Researcher: The target is a DUF424 family protein from Methanosarcinaceae archaeon Am2, and the binder is a nanobody. Nothing here is measured: the structures, and the effect of each sequence change, are inferred from how a structure prediction model rates the interface. Residues are numbered sequentially along each chain, not by an antibody scheme.

Target sequence: MYVKTYKSEKNFMVAVCDRDLIGQKLKNEKCEIHVSASFYQGNEADAETVTRLLMSATTANLIGKKSVSCAIDCELIDPDSVIYFGDIPHALYFTI
Starting nanobody: EVQLVESGGGLVQAGGSLRLSCVASGISIENSVLAWYRQPPGNERDWVATITKKRRFYADSVKGRFTVSRDNAKNTLYLQMNSLEPEDTATYYCWDRKNRIWGQGTLVTVSS

Modelled complex:
Amino acid sequence: MYVKTYKSEKNFMVAVCDRDLIGQKLKNEKCEIHVSASFYQGNEADAETVTRLLMSATTANLIGKKSVSCAIDCELIDPDSVIYFGDIPHALYFTI
Amino acid sequence: EVQLVESGGGLVQAGGSLRLSCVASGISIENSVLAWYRQPPGNERDWVATITKKRRFYADSVKGRFTVSRDNAKNTLYLQMNSLEPEDTATYYCWDRKNRIWGQGTLVTVSS
Repeated sequence: MYVKTYKSEKNFMVAVCDRDLIGQKLKNEKCEIHVSASFYQGNEADAETVTRLLMSATTANLIGKKSVSCAIDCELIDPDSVIYFGDIPHALYFTI
Repeated sequence: EVQLVESGGGLVQAGGSLRLSCVASGISIENSVLAWYRQPPGNERDWVATITKKRRFYADSVKGRFTVSRDNAKNTLYLQMNSLEPEDTATYYCWDRKNRIWGQGTLVTVSS
């Protein structure tokens, strides 16, 4: 997985994506998302590293089966709140 | 209304132990995702531990020394802190993820 962090005084945003999704444009009946390298392509990370970062996050933006599964497994994301682009899951959360 | 009230902070010598409590009202802790954070003097609030229905997660800095647990009958979250170091000096906060509610904090001071 790729993980990229964005830290400010009050916020810690964690962006996570599956590696094979970088650069893709994904579309469903309601919306389109660009899996931008500038937004998602940070360091390579395993599930343990991603989980630790997600625990500290005030917001998260996750795309891909592995990435969203990390957030579901740590109970950060309700499976019912996941948005799909075909078979590709996307999830957001906010702590404010 | 959800409320979280921390207690059990104090002055302790390095190598000592301390147990913090967070009493919850307005939610059942059995079904809640709750966390401990700490804010060292002059620093940002750092994640310490999270408890979910099925799992417990710890920051690397406290793994093996701190244990998060709950007592459902008392609706209380605990943080058992062992082998305390001066770097553990901070105000400790309980946090509820669903409602985004913080407690008011309890101060822990670890002297050498």

The first trial pairs two mutations, V33W in CDR1 and R100N in CDR3. In the starting design, Val33 makes only marginal contact with the target's Glu75. Arg100 does much more: it packs against the target's Phe94, Thr95 and Ile96, and its side chain hydrogen-bonds to the backbone of Thr95 and Ile96. What happens when both change?

Modeller: The pair is predicted to strengthen binding, so both mutations enter the working design. Trp33 now packs on the target's Met55 and Glu75. Asn100 hydrogen-bonds through its side chain to the backbone of Lys10 and still packs on Thr95.

The nanobody also shifts on the target. Its Tyr37 gains a hydrogen bond to Ser56, Lys54 packs on Glu75, and the backbones of Lys98 and Ile96 pair up. In exchange, the salt bridge from the binder's Asp60 to the target's Arg52 is lost, as is the packing of Trp95 on Thr95. A large aromatic side chain probably covers more of the surface than valine could, but the two mutations came together, so neither can be given the credit.

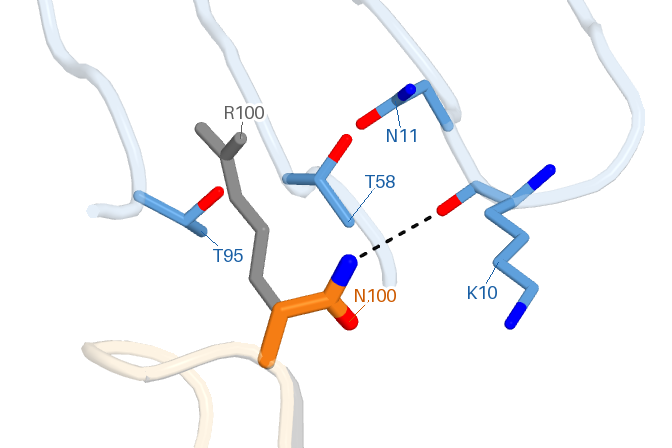
Close-up of R100N, with the old Arg100 in gray, the new Asn100 in orange, and the target's Lys10, Asn11, Thr58 and Thr95 in blue. The close-ups each come from a single predicted structure, whose polar contacts are dashed; the discussion ignores those that don't recur across predictions.

Researcher: Next is R97L, also in CDR3. In the working design, Arg97 reaches the backbone of the target's Leu54, Met55 and Ala57 with side-chain hydrogen bonds, and it packs on Met55, Leu76 and Tyr93. Leucine could keep some of the packing. Is that enough?

Modeller: No, a large loss is predicted, and Arg97 stays. The model no longer settles on a reliable placement for the complex, so there are no new contacts to read. The likely reason is that leucine has no polar group in its side chain and cannot replace any of those hydrogen bonds.

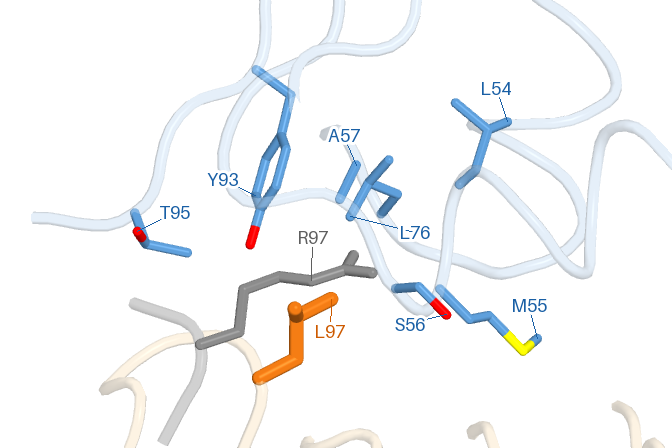
Close-up of R97L, with the target's Leu54, Met55, Ser56, Ala57, Leu76, Tyr93 and Thr95 drawn.

Researcher: Now a CDR2 position. Thr50 packs on the target's Met55, a greasy neighbor. T50I offers a larger, fully hydrophobic side chain at the same place. Does Met55 welcome it?

Modeller: The mutation is expected to hurt, so the working design keeps Thr50. Ile50 still packs on Met55, and the backbone of the binder's Arg55 even picks up a hydrogen bond to Glu75. On paper nothing is lost, so the contacts don't explain the result. The bulkier side chain may fit less well there, but that is only a guess.

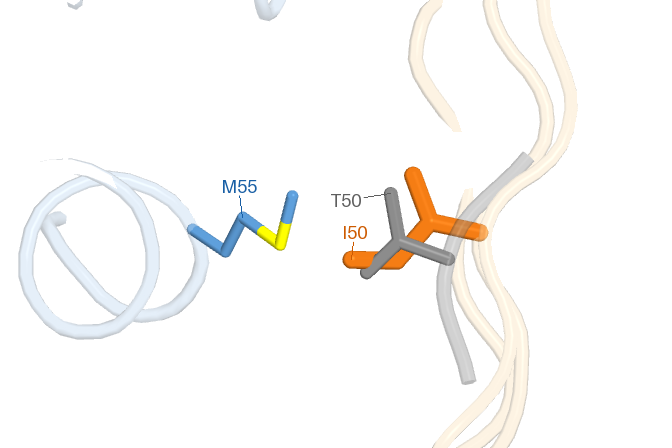
Close-up of T50I, with the target's Met55 drawn.

Researcher: Staying in CDR2, R55L swaps a long, charged side chain for a shorter, hydrophobic one. Arg55 currently hydrogen-bonds through its side chain to the backbone of the target's Asp73. Is giving that up a mistake?

Modeller: Here the model predicts a gain, and Leu55 joins the working design. The new side chain packs on the target's Cys74 and Glu75. The bond to Asp73 goes, but hydrophobic contact with Cys74 seems to be worth more at this spot.

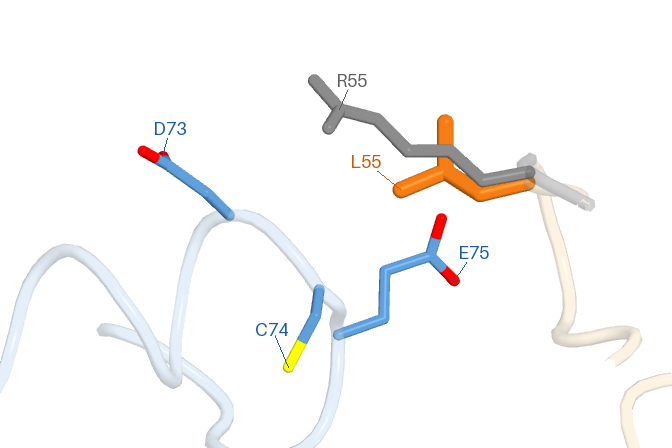
Close-up of R55L, with the target's Asp73, Cys74 and Glu75 drawn.

Researcher: The next trial combines T50I with K54V, both in CDR2. Thr50 still packs on Met55. Lys54 packs on the target's Glu75 and also hydrogen-bonds to it through its backbone. What does the pair do?

Modeller: Together they are predicted to weaken binding severely, and the working design keeps Thr50 and Lys54. The complex can't be placed with any certainty, so the new contacts are unknown. T50I on its own was already a predicted loss in an earlier version of the design. K54V has not been seen alone, so its share is uncertain, though valine does remove a positive charge that sits beside the negative Glu75.

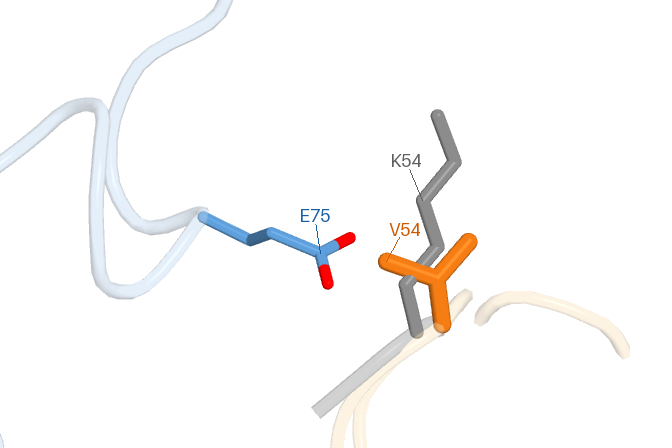
Close-up of K54V, with the target's Glu75 drawn.

Researcher: Then a pair that spans two loops: L55I in CDR2 and R97P in CDR3. Leu55 packs on Cys74 and Glu75. Arg97 hydrogen-bonds to the backbone of Leu54 and Ala57 and packs on Leu76 and Tyr93. How does the design take both?

Modeller: Badly: the pair is predicted to diminish binding by a wide margin, and neither mutation is kept. Again the model offers no trustworthy arrangement of the two proteins. Proline's side chain can't form the hydrogen bonds that arginine makes, which probably matters, but this trial can't separate that from the change at position 55.

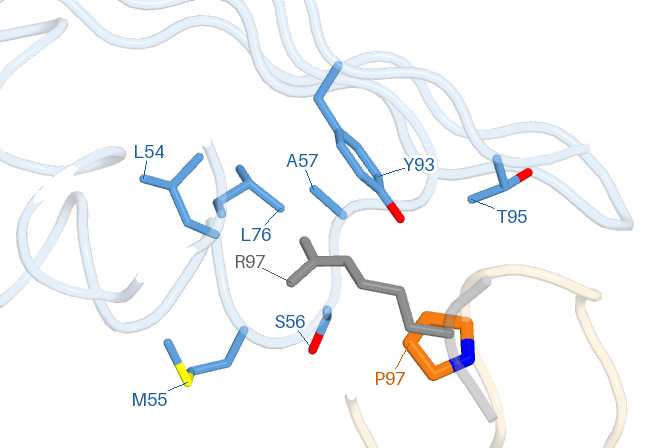
Close-up of R97P, laid onto the earlier design's pose, with the target's Leu54, Met55, Ser56, Ala57, Leu76, Tyr93 and Thr95 drawn.

Researcher: L55I is then tried by itself. Leucine and isoleucine contain the same atoms and differ only in where the side chain branches. With Leu55 packing on Cys74 and Glu75, does such a small change register?

Modeller: It does, as a large predicted loss, so Leu55 remains. Ile55 only grazes the target's Asp73 and Glu75, and its packing on Cys74 is gone. The binder's Trp33 is affected too: it stops packing on Cys74 and Leu76 and instead hydrogen-bonds to the backbone of Cys74. Hydrophobicity is nearly the same in both residues, so the shape of the side chain is the likelier cause.

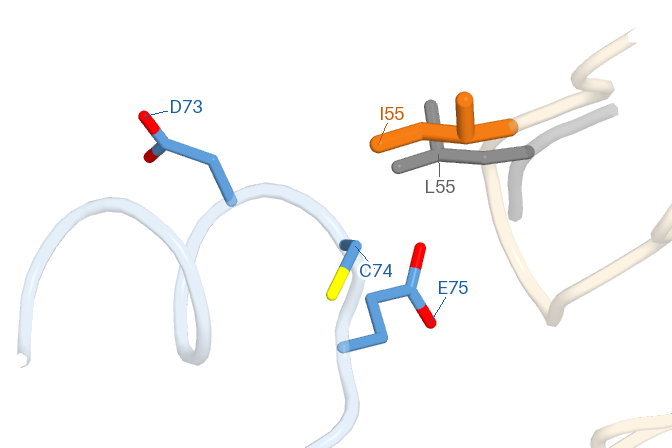
Close-up of L55I, with the target's Asp73, Cys74 and Glu75 drawn.

Researcher: What about L55M? Methionine is also hydrophobic, but longer and more flexible than the leucine now resting on Cys74 and Glu75.

Modeller: This too is predicted to weaken binding strongly, and the working design is unchanged. Met55 makes only slight contact with Asp73 and Glu75, and nothing replaces leucine's packing on Cys74. As with isoleucine, being hydrophobic doesn't appear to be sufficient here.

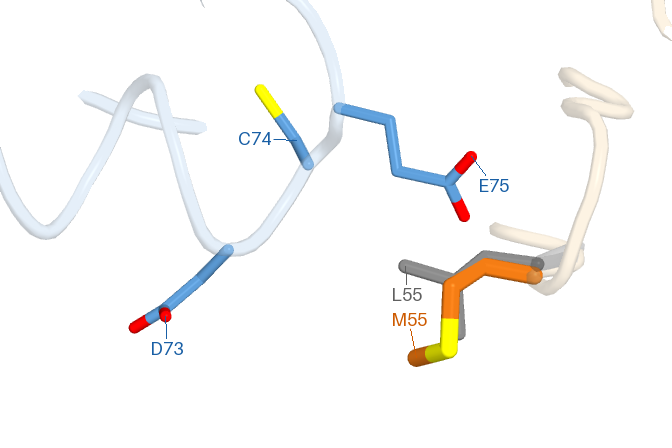
Close-up of L55M, with the target's Asp73, Cys74 and Glu75 drawn.

Researcher: Back to CDR3 with R97S. Serine is small but polar, so unlike leucine it can form hydrogen bonds. Arg97 uses its side chain to bond to the backbone of Leu54 and Ala57, and packs on Leu76 and Tyr93. Can serine stand in?

Modeller: The prediction says not: binding is expected to suffer greatly, and Arg97 is retained. The modelled complex loses its definition, leaving no contacts to describe. Serine is probably too short to cover the same ground as arginine, polar or not.

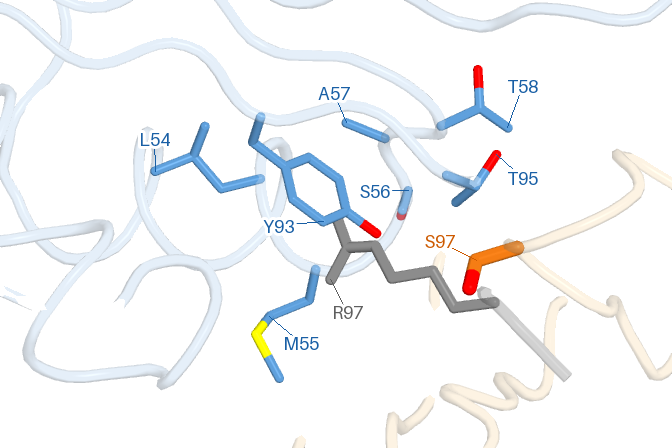
Close-up of R97S, with the target's Leu54, Met55, Ser56, Ala57, Thr58, Tyr93 and Thr95 drawn.

Researcher: Two CDR2 mutations come next, K53E and L55R. Lys53 hydrogen-bonds to the target's Glu75 through its backbone, which any residue but proline could do. L55R returns position 55 to its original arginine, at the cost of the packing on Cys74 and Glu75. What is the balance?

Modeller: A predicted loss, so neither is carried forward. Glu53 keeps the backbone bond, but now places a negative charge close to the negative Glu75. Arg55 recovers its side-chain bond to the backbone of Asp73. Meanwhile Trp33 gives up its packing on Cys74, Glu75 and Leu76 for a hydrogen bond to the backbone of Cys74. Charge repulsion at position 53 is a plausible contributor, but the pair can't show how much each mutation costs. The result does agree with the earlier trial in which leucine was preferred to arginine at 55.

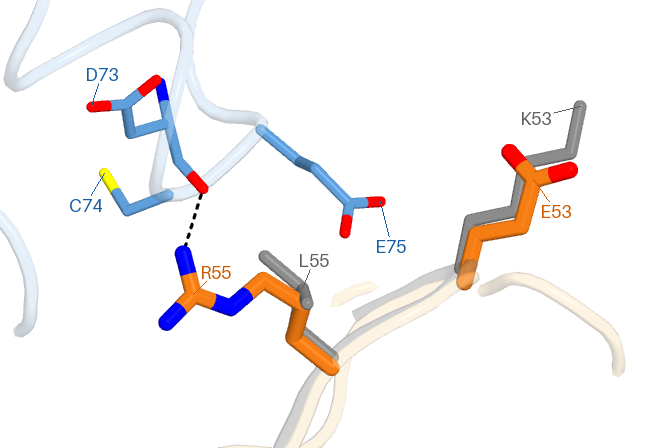
Close-up of L55R and K53E, with the target's Asp73, Cys74 and Glu75 drawn.

Researcher: Another pair: L55Y with R97L. Tyrosine would bring an aromatic ring to the place where Leu55 meets Cys74 and Glu75. R97L again removes the side chain that bonds to the backbone of Leu54 and Ala57 and packs on Leu76 and Tyr93. Could the ring compensate?

Modeller: There is no sign of it. The pair is predicted to weaken binding drastically, and the working design stands. No dependable pose emerges, so what Tyr55 would touch is unknown. R97L alone already brought a large predicted loss in an earlier version, which leaves tyrosine at 55 essentially unjudged.

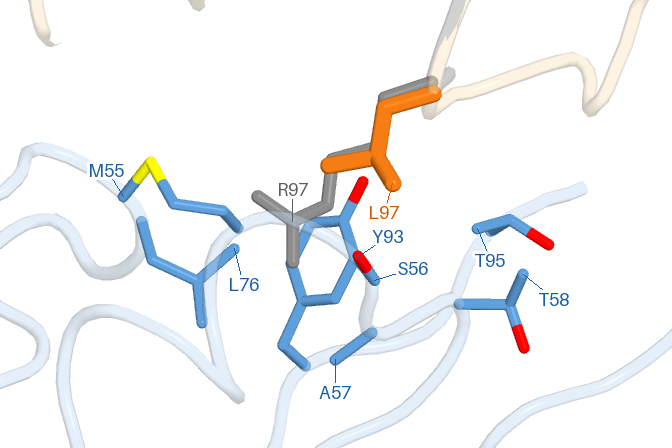
Close-up of R97L, laid onto the earlier design's pose, with the target's Met55, Ser56, Ala57, Thr58, Leu76, Tyr93 and Thr95 drawn.

Researcher: Position 100 comes up again, with N100T. Asn100 hydrogen-bonds through its side chain to the backbone of the target's Lys10. Threonine is polar as well, though smaller. Is it an adequate substitute?

Modeller: It is expected to hurt, and Asn100 stays. Thr100 packs on the target's Thr95, but the bond to Lys10 disappears. Losing that bond is the simplest explanation, since some packing remains.

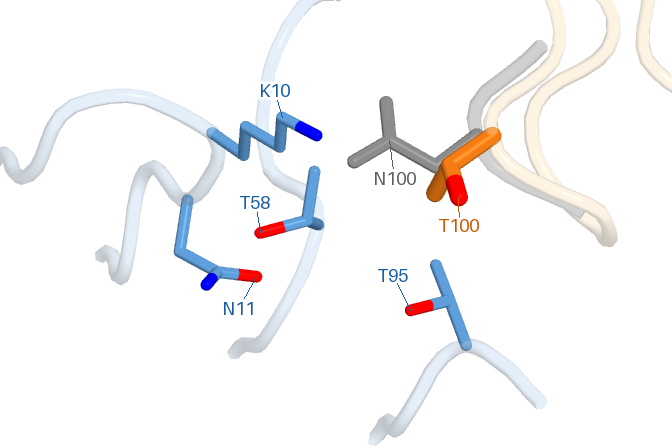
Close-up of N100T, with the target's Lys10, Asn11, Thr58 and Thr95 drawn.

Researcher: N100S puts a still smaller polar residue in the same place, again at the expense of the asparagine that bonds to the backbone of Lys10. Does it do any better?

Modeller: Another predicted loss, so asparagine is kept. Ser100 has only a passing contact with the target's Thr58, and the bond to Lys10 is missing once more. Serine and threonine are both shorter than asparagine, which may be why neither makes that bond.

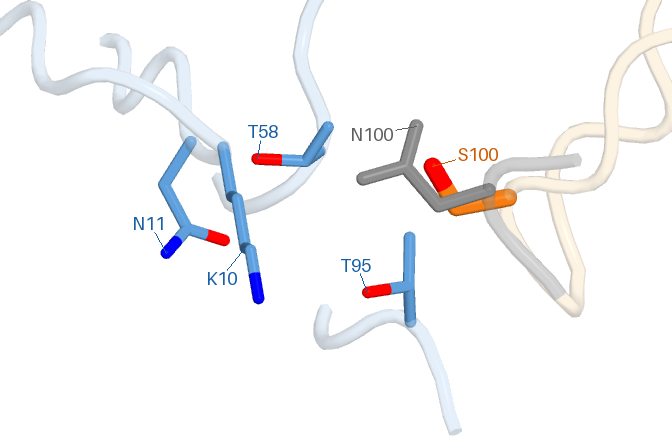
Close-up of N100S, with the target's Lys10, Asn11, Thr58 and Thr95 drawn.

Researcher: One residue earlier in CDR3, Asn99 has little to do, with only a faint contact to the target's Ile96. N99H replaces it with a larger, aromatic side chain. What follows?

Modeller: The change is predicted to boost binding, and His99 enters the working design. It now packs on Ile96. A ring offers more surface to a hydrophobic neighbor than asparagine's small polar group, which probably accounts for the gain.

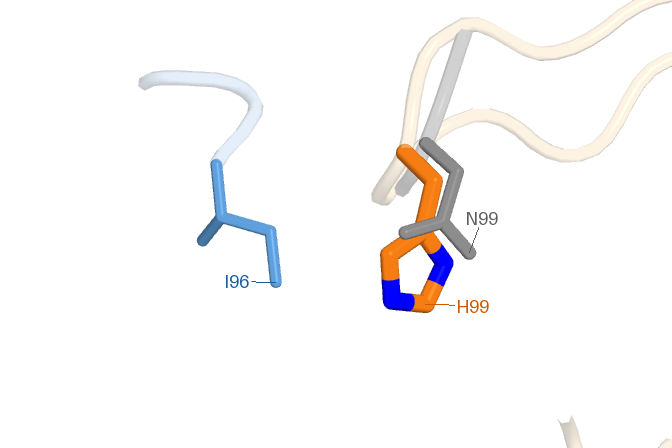
Close-up of N99H, with the target's Ile96 drawn.

Researcher: L55G then strips position 55 of its side chain altogether, leaving nothing to pack on Cys74 and Glu75. How much does the design depend on that leucine?

Modeller: Heavily, by this prediction: the loss is large, and Leu55 stays. The backbone of Gly55 hydrogen-bonds to Glu75, Trp33 bonds to the backbone of Cys74, and the binder's Trp95 packs on the target's Thr58. Even so, Trp33 no longer packs on Cys74 or Leu76. The new contacts evidently don't make up for the missing hydrophobic side chain.

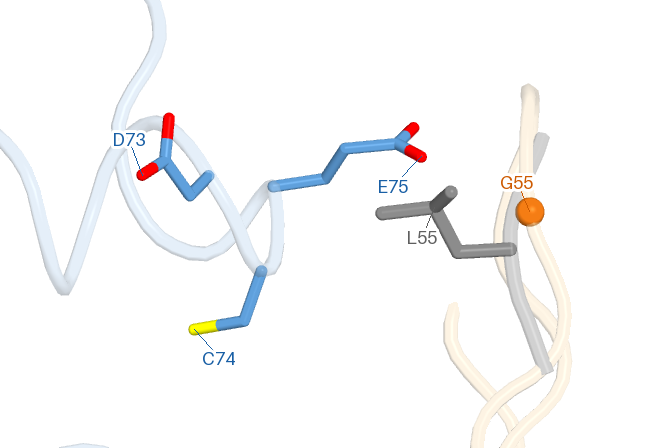
Close-up of L55G, with the target's Asp73, Cys74 and Glu75 drawn.

Researcher: The next trial changes two neighbors in CDR3, R97Q and K98T. Arg97 hydrogen-bonds to the backbone of Leu54, Met55 and Ala57 and packs on Leu76 and Tyr93. Lys98 pairs backbone to backbone with Ile96 and packs on it. Glutamine is polar and fairly long, so is it closer to what position 97 needs?

Modeller: Not in this company: the pair is predicted to weaken binding by a large amount, and both original residues remain. The model can't fix the complex in place, so no replacement contacts can be named. Glutamine lacks arginine's charge and is shorter, which may count against it, but K98T could be responsible for part of the loss.

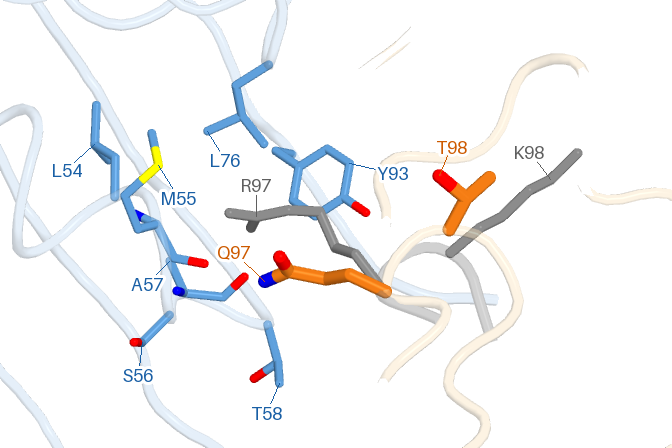
Close-up of R97Q and K98T, laid onto the earlier design's pose, with the target's Leu54, Met55, Ser56, Ala57, Thr58, Leu76 and Tyr93 drawn.

Researcher: Which design is the overall best, and what does it say about this target?

Modeller: The best is the version that gained N99H. It differs from the start by V33W, R55L, N99H and R100N, and its predicted improvement over the start is large.

Best design: EVQLVESGGGLVQAGGSLRLSCVASGISIENSWLAWYRQPPGNERDWVATITKKLRFYADSVKGRFTVSRDNAKNTLYLQMNSLEPEDTATYYCWDRKHNIWGQGTLVTVSS

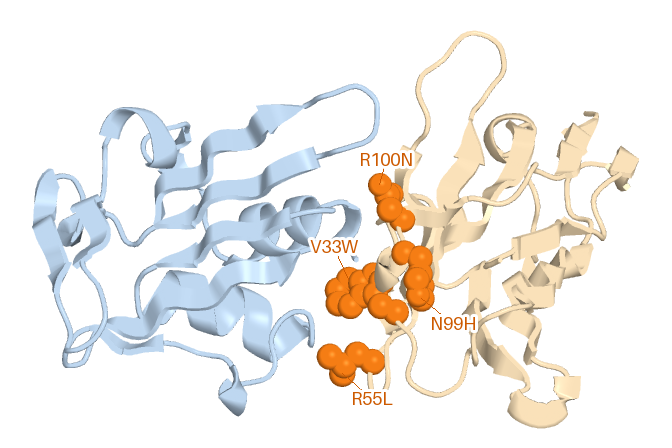
The whole final complex, with the target in pale blue, the nanobody in pale orange, and the side chains that differ from the start as orange spheres.

Researcher: So what does this target want from a binder?

Modeller: The predictions favor a long, positively charged arginine at position 97, bonding to the backbone of Leu54, Met55 and Ala57 while packing on Leu76 and Tyr93. Leucine and serine each brought large losses alone; proline and glutamine were tried only alongside other mutations.

Position 55 favors leucine, against Cys74 and Glu75. Arginine did less well, and isoleucine, methionine and glycine much less well, so neither charge nor just any hydrophobic residue will do. Nearby, tryptophan at 33 packs on Met55, Cys74, Glu75 and Leu76, though its benefit was never separated from that of R100N.

At the far end of CDR3, position 100 favors asparagine, which holds the backbone of Lys10 where threonine and serine do not. Position 99 favors an aromatic ring against Ile96. At position 50, threonine is the safer choice beside Met55, for reasons the contacts don't reveal.

Around Glu75, it seems wise to avoid adding negative charge and to keep the lysines at 53 and 54, although both were changed only in pairs. Above all, the predictions advise against trading away Arg97 or reshaping Leu55.